# Nanobody variants against thiamine-phosphate synthase

The target is thiamine-phosphate synthase from Nitrospirota.

Target sequence: MPSIDFKVYLISDRTKTLGRPLSQVIGEAGRAGIAAVQFREKDLTLREQFEFASEIRSAAKQHKMQFFVNDRVDLCLALDAEGVHLPSSGFPVTVAREILGGSKLIGVSCHSMEEVQRAEWEGADFALLGPVYDTPSKRAYGLPLGIDVFKKVRRSAAIPLFAIGGVDRSKLKEVIDAGADGVAVISAILSSPDVYRECRLLMDEMKRLQGV

Starting nanobody, numbered sequentially along the chain: QVQLVESGGGLVQAGGSLRLSCAASGRISRFNIMGWYRQAPGKQRELVAAINRKGATGYGDFVKGRFTISRGNAKNTVYLQMNSLSVEDTAVYYCAAHEPYAPFDSIFSPENWDYWGQGTQVTVSS

Predicted structure:
């Protein structure tokens, strides 16, 4: 059975790399110790996703990163990814599990206690809960959940739970103290001018906070 | 053949506690969901509690925090700790198991469970 032992979950967005090739940025993150990446490039056609994800899969494998594909269970199988990541609007976890069997990991994006509880019941391997903090891209119709809601959800569920949304190095202590098993990040890594150094700083701080 | 064997039932005074156990025996013992139902005389079977292999739980509304289900993952055994029992808890308690993961709502329908035990009587005296 594959397991969840990563603490920083990197989510791709090729438009946020400051013009650098995504595979290069992922490679730098992997070299610095980031152990998991989700390929999420939703605006591409399926053919484009397959071709691009194959490239990113190769980079992830070179650095022993667990590789997750957003939404597409068929791409997960086609690329022999370690798992799939289901958005809240994607397949129910039970359906994805039936297709993938027990050998693949399933992560789920959640926005409420009810969604985390459902993911846990249906057999997801981990969940992201967010947005925890305010971010410019989420202002209009999505209030952040806040750290108190995160704490409440942590108490009601045992699933590995990652904080997402507005999380950077300055927020790590707060989310870990609230019971997060890790953090999910996009631009905090991808948009750093020095990806390797930023990842090293994140990894070192996570180890310090989790008692390693 | 899979068999579910309940134990721990019996007579208890109101306000008391009882712990039920259910052990799966046979070739296949890898159930993603196990649980307890009960059936009082003249009533339909109703969910008491369910637990999946990852430890997530669900309870019938009447439980109101009095009962706790638990599971030994390395053992094909599920337990039901029943506290603050009342005469309304008098019923035959059935162990049940379901091989795949399933939506939460499905655990409330007896027809959605693959295997059943023979039941153990719990009687609560006033």
């Amino acid at each position: 059975m594959p397991s969840i032992d990563f603490k920083v979950y990197l989510i791709s967005d090729r438009t946020k790399t400051l013009g650098r090739p995504l595979s290069q940025v992922i490679g730098e993150a992997g070299r610095a110790g980031i152990a998991a990446v989700q390929f999420r490039e939703k605006d591409l056609t399926l053919r484009e996703q397959f071709e691009f994800a194959s490239e990113i899969r190769s980079a992830a494998k070179q650095h022993k990163m667990q590789f997750f594909v957003n939404d597409r269970v068929d791409l997960c199988l086609a690329l022999d990814a370690e798992g799939v990541h289901l958005p809240s609007s994607g397949f129910p976890v039970t359906v994805a599990r039936e297709i993938l069997g027990g050998s693949k990991l399933i992560g789920v994006s959640c926005h409420s206690m009810e969604e985390v509880q459902r993911a846990e019941w249906e057999g997801a391997d981990f969940a992201l809960l967010g947005p925890v903090y305010d971010t410019p891209s989420k202002r209009a119709y999505g209030l952040p959940l806040g750290i108190d809601v995160f704490k409440k959800v942590r108490r009601s569920a045992a699933i590995p739970l990652f904080a997402i949304g507005g999380v950077d190095r300055s927020k790590l202590k707060e989310v870990i103290d609230a019971g997060a098993d890790g953090v999910a990040v996009i631009s905090a890594i991808l948009s750093s001018p020095d990806v390797y150094r930023e990842c090293r700083l994140l990894m070192d701080e996570m180890k310090r906070l989790q008692g390693v | 053949q899979v068999q579910l064997v309940e134990s721990g039932g019996g007579l208890v005074q109101a306000g008391g506690s009882l712990r039920l156990s259910c052990a799966a025996s046979g070739r296949i013992s890898r159930f993603n969901i196990m649980g307890w139902y009960r059936q009082a005389p003249g009533k339909q079977r109703e969910l008491v509690a369910a637990i999946n292999r990852k430890g997530a739980t669900g309870y019938g509304d009447f439980v109101k925090g009095r009962f706790t289900i638990s599971r030994g993952n390395a053992k094909n055994t599920v337990y039901l700790q029943m506290n603050s029992l009342s005469v309304e808890d008098t019923a035959v308690y059935y162990c049940a198991a379901h091989e795949p993961y399933a939506p939460f709502d499905s655990i409330f329908s007896p027809e959605n469970w693959d295997y059943w035990g023979q039941g153990t009587q719990v009687t609560v005296s006033s």

Every structure here is predicted, and every binding outcome is computed from the modelled interface rather than measured.

## 1. K54M and P103N

With K54M in the nanobody's CDR2 and P103N in its CDR3, predicted binding is weaker than for the starting design. Lys54 lies against target Gly123 and Ala124 and forms a salt bridge with Asp125, while the binder's Pro103 only grazes the surface. The variant cannot be placed reliably on the target. Losing either the charge or the proline's rigidity could be responsible, and the starting design remains the current lead.

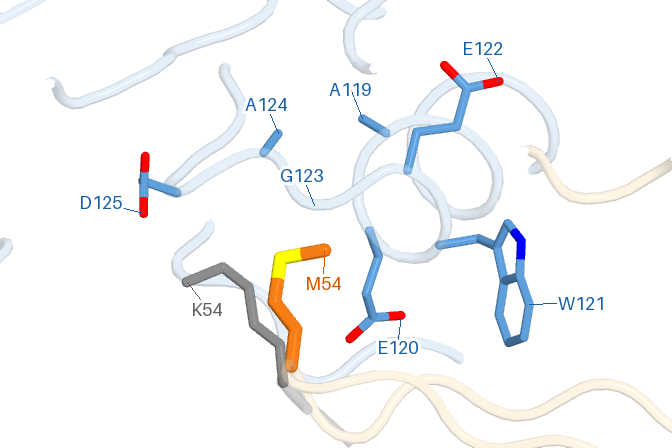
K54M laid onto the starting pose beside target Ala119 to Asp125, with the old side chain gray, the new one orange and target residues blue. Throughout, dashed lines are the polar contacts of just the one model drawn; the text goes by what most predictions agree on, which may be fewer bonds.

## 2. P100K and F104Y

Two CDR3 replacements, P100K and F104Y, together raise the predicted affinity. Phe104 rests on target Trp121; Tyr104 also packs against Gln117 and Arg118 and hydrogen-bonds to Gln117. Neither residue at binder position 100 makes a lasting contact, so the tyrosine is the more visible change, though its effect is not isolated.

The pose shifts: binder Tyr101 meets target Thr94, and binder Asp105 forms a salt bridge with target Arg118. In exchange, Asn52 and Lys54 of CDR2 lose contacts with target Glu120, Gly123 and Asp125. Both replacements are carried forward.

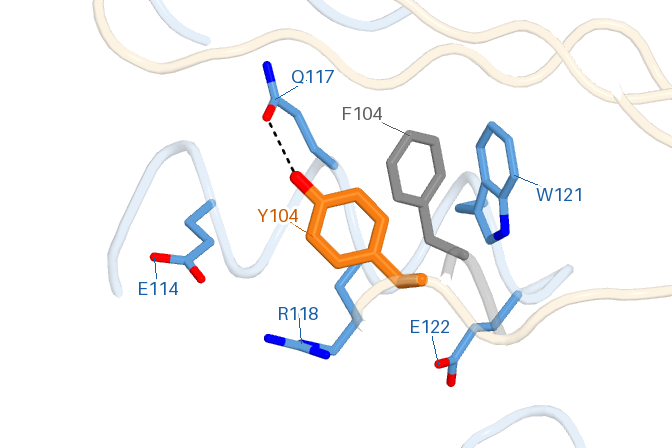
F104Y with target Glu114, Gln117, Arg118, Trp121 and Glu122.

## 3. Y59T

The Y59T variant, altered at the end of CDR2, is predicted to bind more tightly. Tyr59 only brushes target Gln117, whereas Thr59 hydrogen-bonds to it, perhaps because the shorter side chain places its hydroxyl better. Binder Tyr104 gives up its own hydrogen bond to that glutamine and gains contact with target Glu114. Binder Asp61 also comes near the like charge of that glutamate, apparently at a tolerable cost. This becomes the current lead.

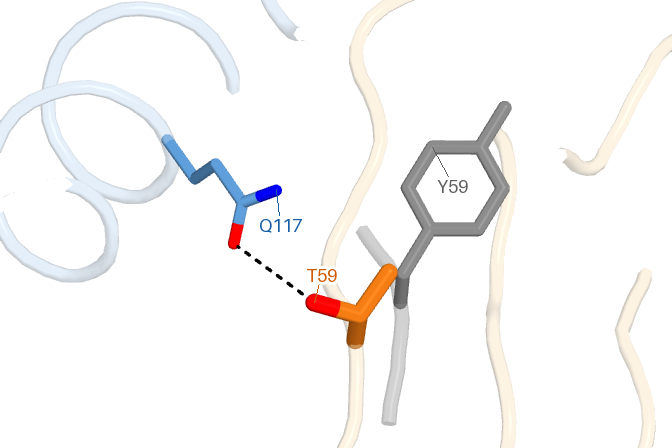
Y59T beside target Gln117.

## 4. P103I

Computed binding drops sharply with P103I in CDR3. Pro103 makes only glancing contact with target Trp121, yet with isoleucine the model finds no convincing binding mode. The proline probably serves the loop's shape, since its ring restricts the backbone in a way that isoleucine cannot. Pro103 stays.

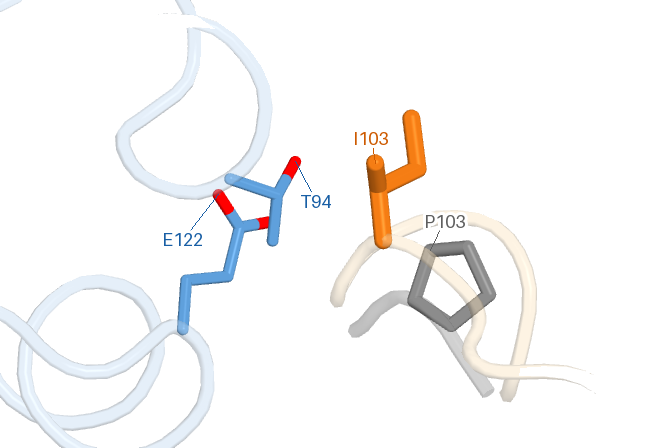
P103I near target Thr94 and Glu122.

## 5. Y104W

Y104W in CDR3 makes the nanobody more likely to bind, by the model. Tyr104 spreads over target Glu114, Gln117, Arg118 and Trp121, while Trp104 concentrates on Trp121, where its larger ring system may give better aromatic packing.

The pose moves again. Binder Asn52 regains its hydrogen bond to the target's Glu120 backbone, and binder Lys54 returns to target Gly123, though near the positive Arg97. The binder-to-target links from Thr59 to Gln117 and Asp105 to Arg118 disappear, as does the unfavorable approach of Asp61 to Glu114. The gain may reflect this whole rearrangement, and Trp104 is kept.

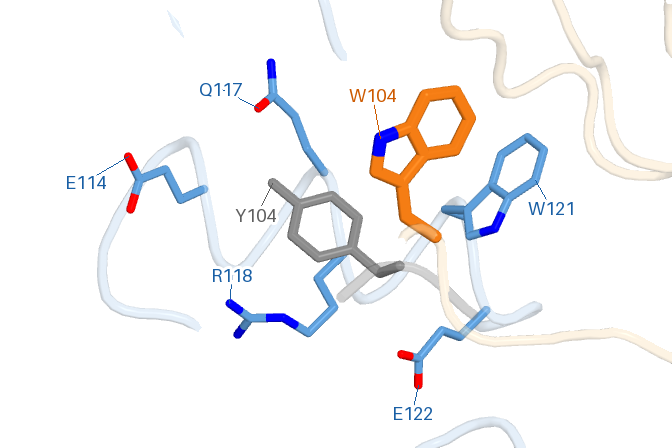
Y104W among target Glu114, Gln117, Arg118, Trp121 and Glu122.

## 6. N52F and K100I

Combining N52F in CDR2 with K100I in CDR3 gives far lower predicted affinity. In the current lead, Asn52 hydrogen-bonds to the backbone of target Glu120 and Trp121, and binder Lys100 now forms a salt bridge with target Glu98. The hydrophobic replacements can supply neither interaction, and no dependable pose emerges. Their effects cannot be separated, and both are dropped.

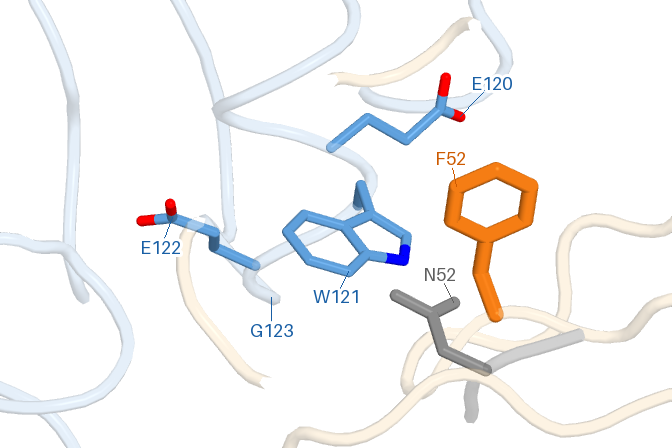
N52F beside target Glu120 to Gly123.

## 7. K54R

The nanobody carrying K54R in CDR2 is predicted to bind more weakly. Arginine preserves the salt bridge with target Asp125 and lies against that residue, but loses the lysine's contact with target Gly123. Positive charge alone therefore seems insufficient, and the broad guanidinium group may fit less well than lysine's slim tip. The current lead keeps Lys54.

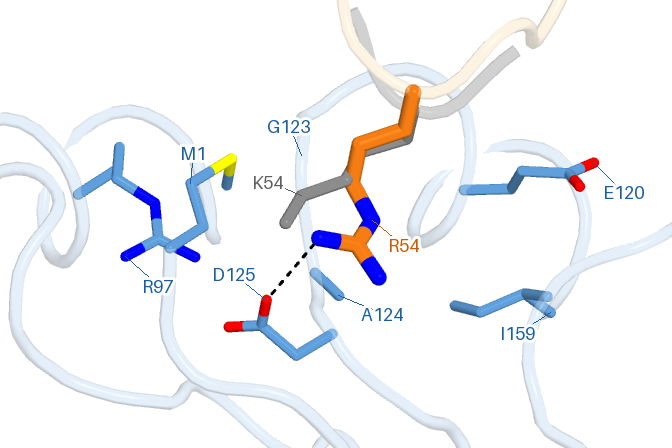
K54R with target residues including Arg97, Gly123, Asp125 and Ile159.

## 8. A56L

Predicted binding is much weaker after A56L in CDR2. The methyl group of Ala56 fits against target Glu120 and Trp121, while the leucine variant has no trustworthy placement. The likely explanation is that the loop sits too close to this helix to admit a larger side chain. Ala56 is retained.

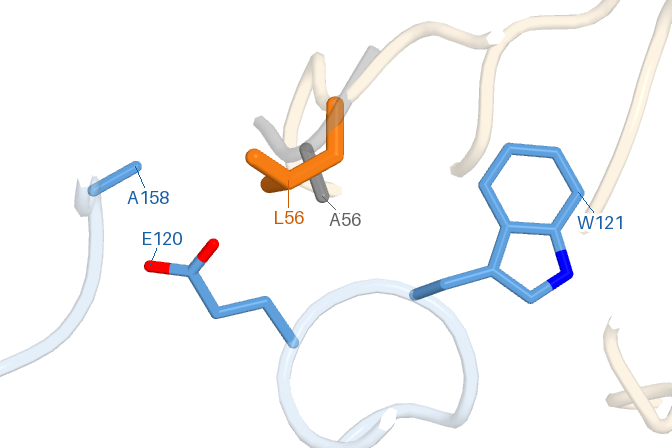
A56L near target Glu120, Trp121 and Ala158.

## 9. G58R

Computed binding goes up with G58R in CDR2. Gly58 has no persistent contact, but Arg58 lies against target Trp121. Arginine's long chain and flat, charged end both suit an aromatic neighbor, so it plausibly helps enclose the indole. Binder Trp104 also gains packing against target Gln117 and Arg118, along with a backbone hydrogen bond involving target Glu122. This variant takes over as the current lead.

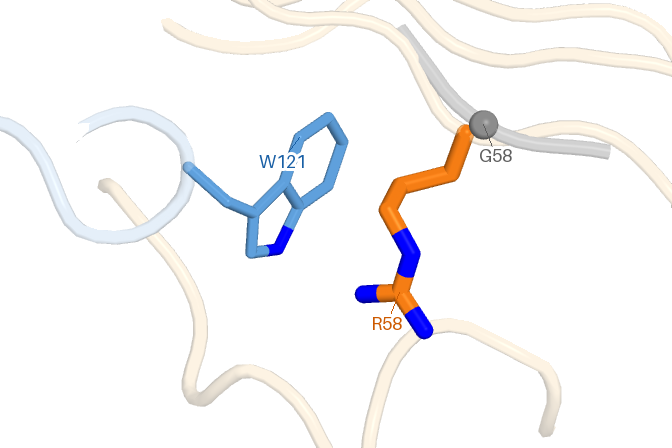
G58R beside target Trp121.

## 10. T59Y

T59Y restores the original CDR2 tyrosine and leaves predicted affinity about the same. Neither residue holds a contact with the target in this setting. Threonine's earlier advantage may have depended on its hydrogen bond to target Gln117, which vanished when the pose moved. The current lead continues with Thr59.

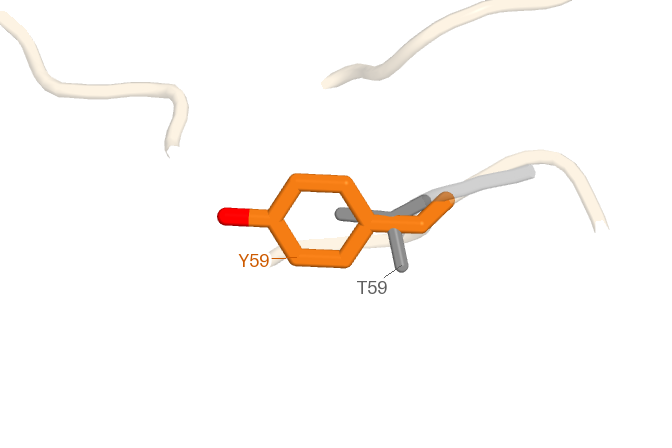
T59Y, with no target residue close enough to be drawn.

## 11. K54V and A56T

By the model, a variant with both K54V and A56T in CDR2 is far less likely to bind. Val54 touches target Ala158 and Ile159 but cannot replace the lysine's salt bridge with Asp125. Binder Thr56 stays against target Trp121 and adds a hydrogen bond to Glu120, which evidently does not rescue the pair. Lost charge pairing, crowding by the branched threonine, or both could explain the result. Neither replacement is kept.

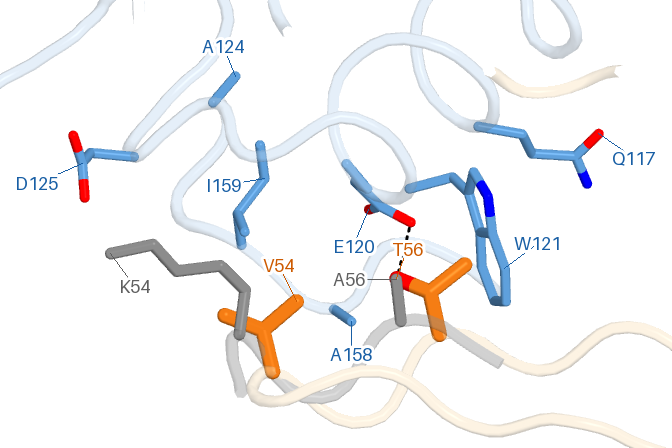
K54V and A56T with target residues including Glu120, Trp121, Asp125, Ala158 and Ile159.

## 12. A102S

A102S in CDR3 lowers the predicted affinity. Serine makes the same backbone hydrogen bond with target Trp121 as alanine, so the contacts do not explain the loss. One possibility is that the added hydroxyl sheds water without finding a partner. Ala102 stays.

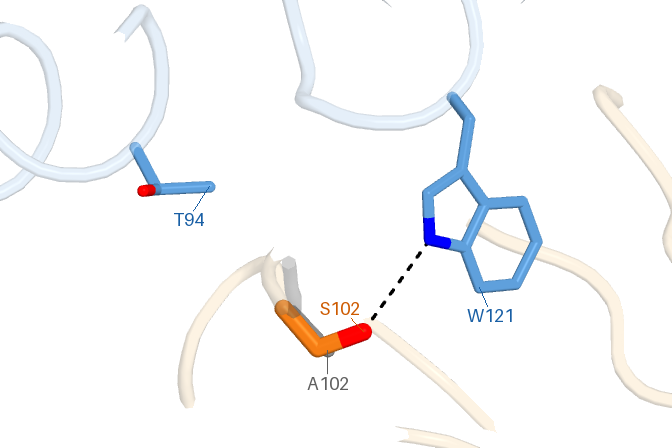
A102S near target Thr94 and Trp121.

## 13. G55L and A102S

When G55L in CDR2 accompanies A102S in CDR3, computed binding falls steeply. Ser102 again preserves the backbone hydrogen bond, while Leu55 loses the glycine's faint contact with target Ala158. Because A102S alone costs less, G55L appears to add a penalty, perhaps because the CDR2 turn needs backbone angles that favor glycine. The current lead is unchanged.

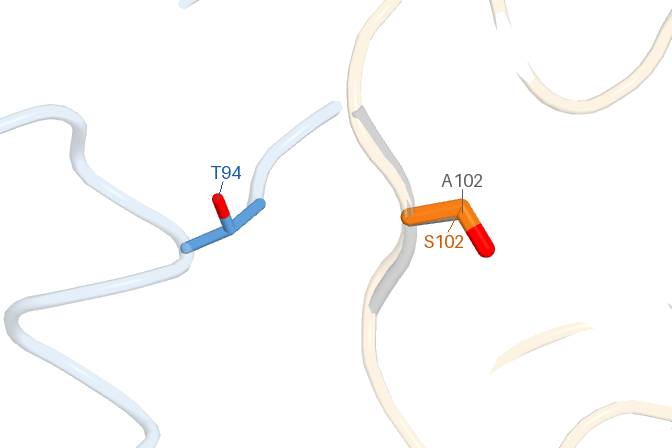
The A102S replacement of this pair, beside target Thr94.

## 14. N52Y

With N52Y in CDR2, the nanobody is predicted to bind far more weakly. Asn52 both rests on target Trp121 and hydrogen-bonds to the Glu120 and Trp121 backbone, whereas the tyrosine variant cannot be positioned with confidence. As with the earlier phenylalanine, a ring is probably too bulky to stand in for the compact amide, and here no second replacement complicates the reading. Asn52 is retained.

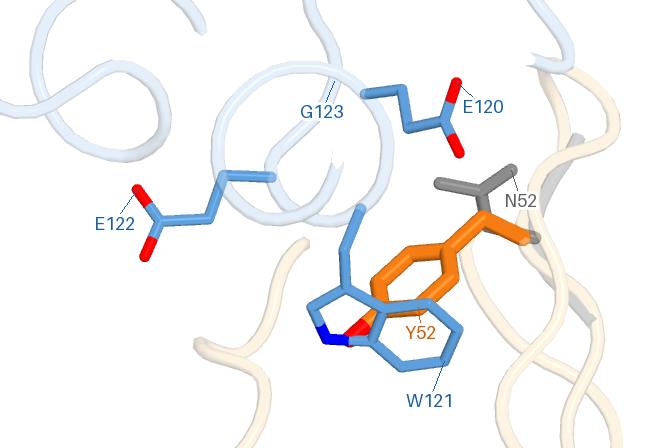
N52Y laid onto the current lead's pose, with target Glu120 to Gly123.

## 15. A102N

Predicted affinity is much lower for A102N in CDR3. The model no longer settles on a credible complex, so the fate of the backbone hydrogen bond with target Trp121 is unknown. Taken with serine, this suggests that the position tolerates added bulk and polarity poorly. The replacement is discarded.

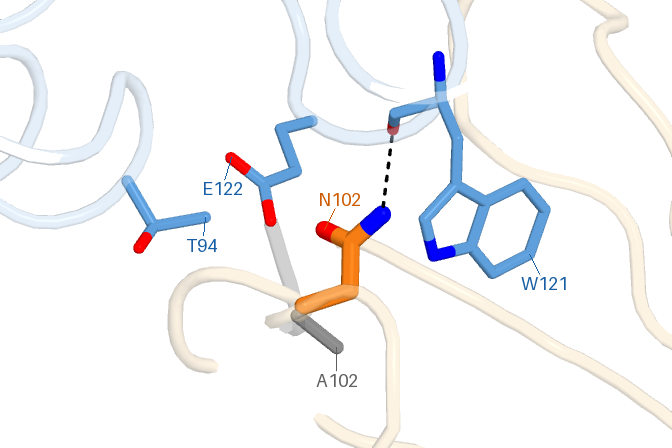
A102N with target Thr94, Trp121 and Glu122.

## 16. A102G

A102G, at the same CDR3 position, weakens predicted binding. Gly102 only skims target Thr94, Trp121 and Glu122, and the backbone hydrogen bond is lost. Glycine has the atoms to make that bond, so its flexibility is the more likely problem. Alanine, which stays, seems small enough to fit while still steadying the backbone.

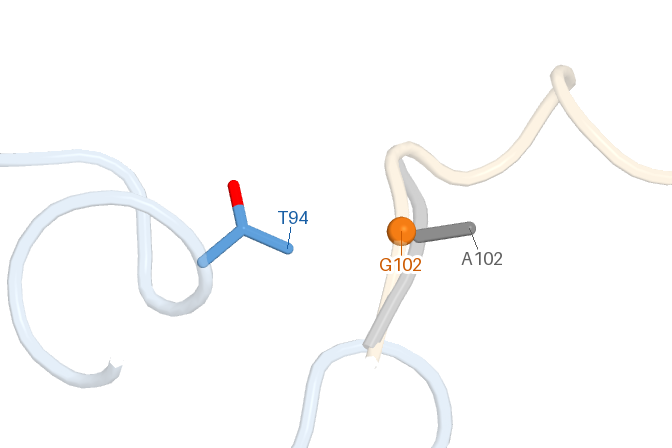
A102G beside target Thr94.

## 17. Y101R

The CDR3 replacement Y101R sends computed binding far down. Tyr101 lies across target Arg97, Glu122 and Gly123. Arginine keeps only the Arg97 contact and brings a like charge next to it, while binder Asn52 loses its hydrogen bond to target Glu120. Repulsion and lost packing may both contribute, and the tyrosine remains.

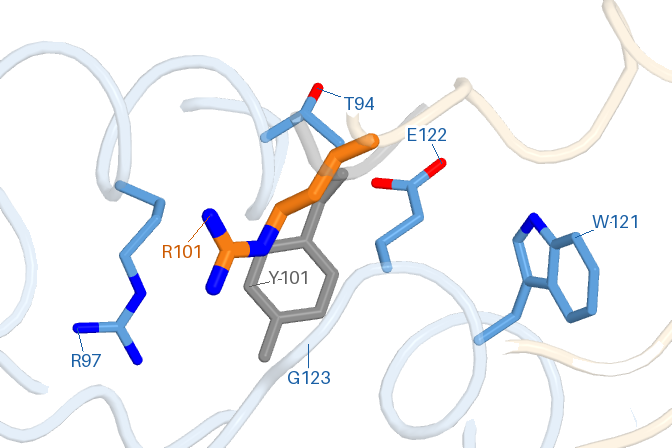
Y101R among target Thr94, Arg97, Trp121, Glu122 and Gly123.

## 18. Y101Q

For Y101Q in CDR3, predicted binding is also far weaker. Gln101 makes only marginal contact with target Thr94, Trp121, Glu122 and Gly123. Since a neutral side chain fares badly too, repulsion is unlikely to be the whole story at this position, and the common loss is tyrosine's broad aromatic face. The current lead stands.

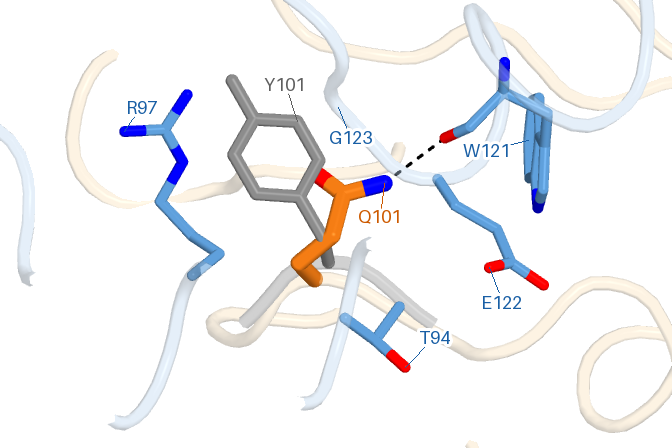
Y101Q among target Thr94, Arg97, Trp121, Glu122 and Gly123.

## The final design

The best design overall is variant 9, which carries G58R, Y59T, P100K and F104W relative to the start. Its predicted binding is far stronger than the starting nanobody's, and its interface is modelled with confidence.

Final sequence: QVQLVESGGGLVQAGGSLRLSCAASGRISRFNIMGWYRQAPGKQRELVAAINRKGATRTGDFVKGRFTISRGNAKNTVYLQMNSLSVEDTAVYYCAAHEKYAPWDSIFSPENWDYWGQGTQVTVSS

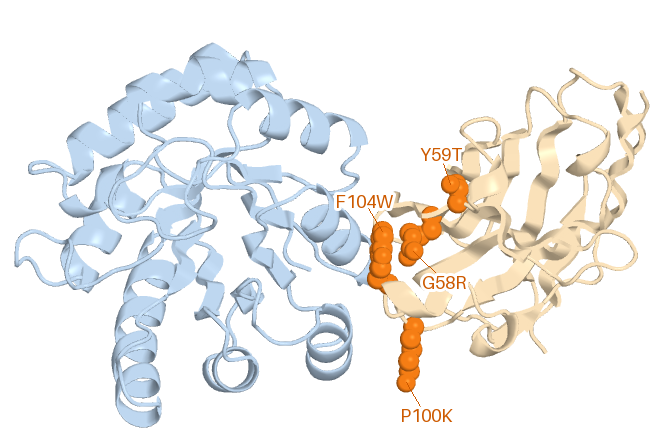
The whole final complex, with the target pale blue, the binder pale orange and the side chains that differ from the start as orange spheres.

## What this target wants from a binder

The predictions favor a binder that surrounds target Trp121. The nanobody does this with Ile33 from CDR1, Ala50, Asn52, Ala56 and Arg58 from CDR2, and Trp104 and Ile107 from CDR3. Large, flat groups do well at binder positions 58 and 104, while 56 appears to need a small side chain. Asn52 supplies a compact amide for the target backbone, Ala102 holds a backbone hydrogen bond with the target tryptophan, and Tyr101 lays an aromatic face across target Arg97, Glu122 and Gly123.

Around this core, the final model pairs binder Lys54, Lys100 and Asp105 with target Asp125, Glu98 and Arg118, respectively. No variant isolates the value of these salt bridges, although lysine is preferred to arginine at 54.

On the binder, the predictions argue against aromatic rings at 52, bulk at 56, arginine or glutamine at 101, and glycine, serine or asparagine at 102. They also favor keeping Gly55 and Pro103, which hardly contact the target but probably shape the loops that do.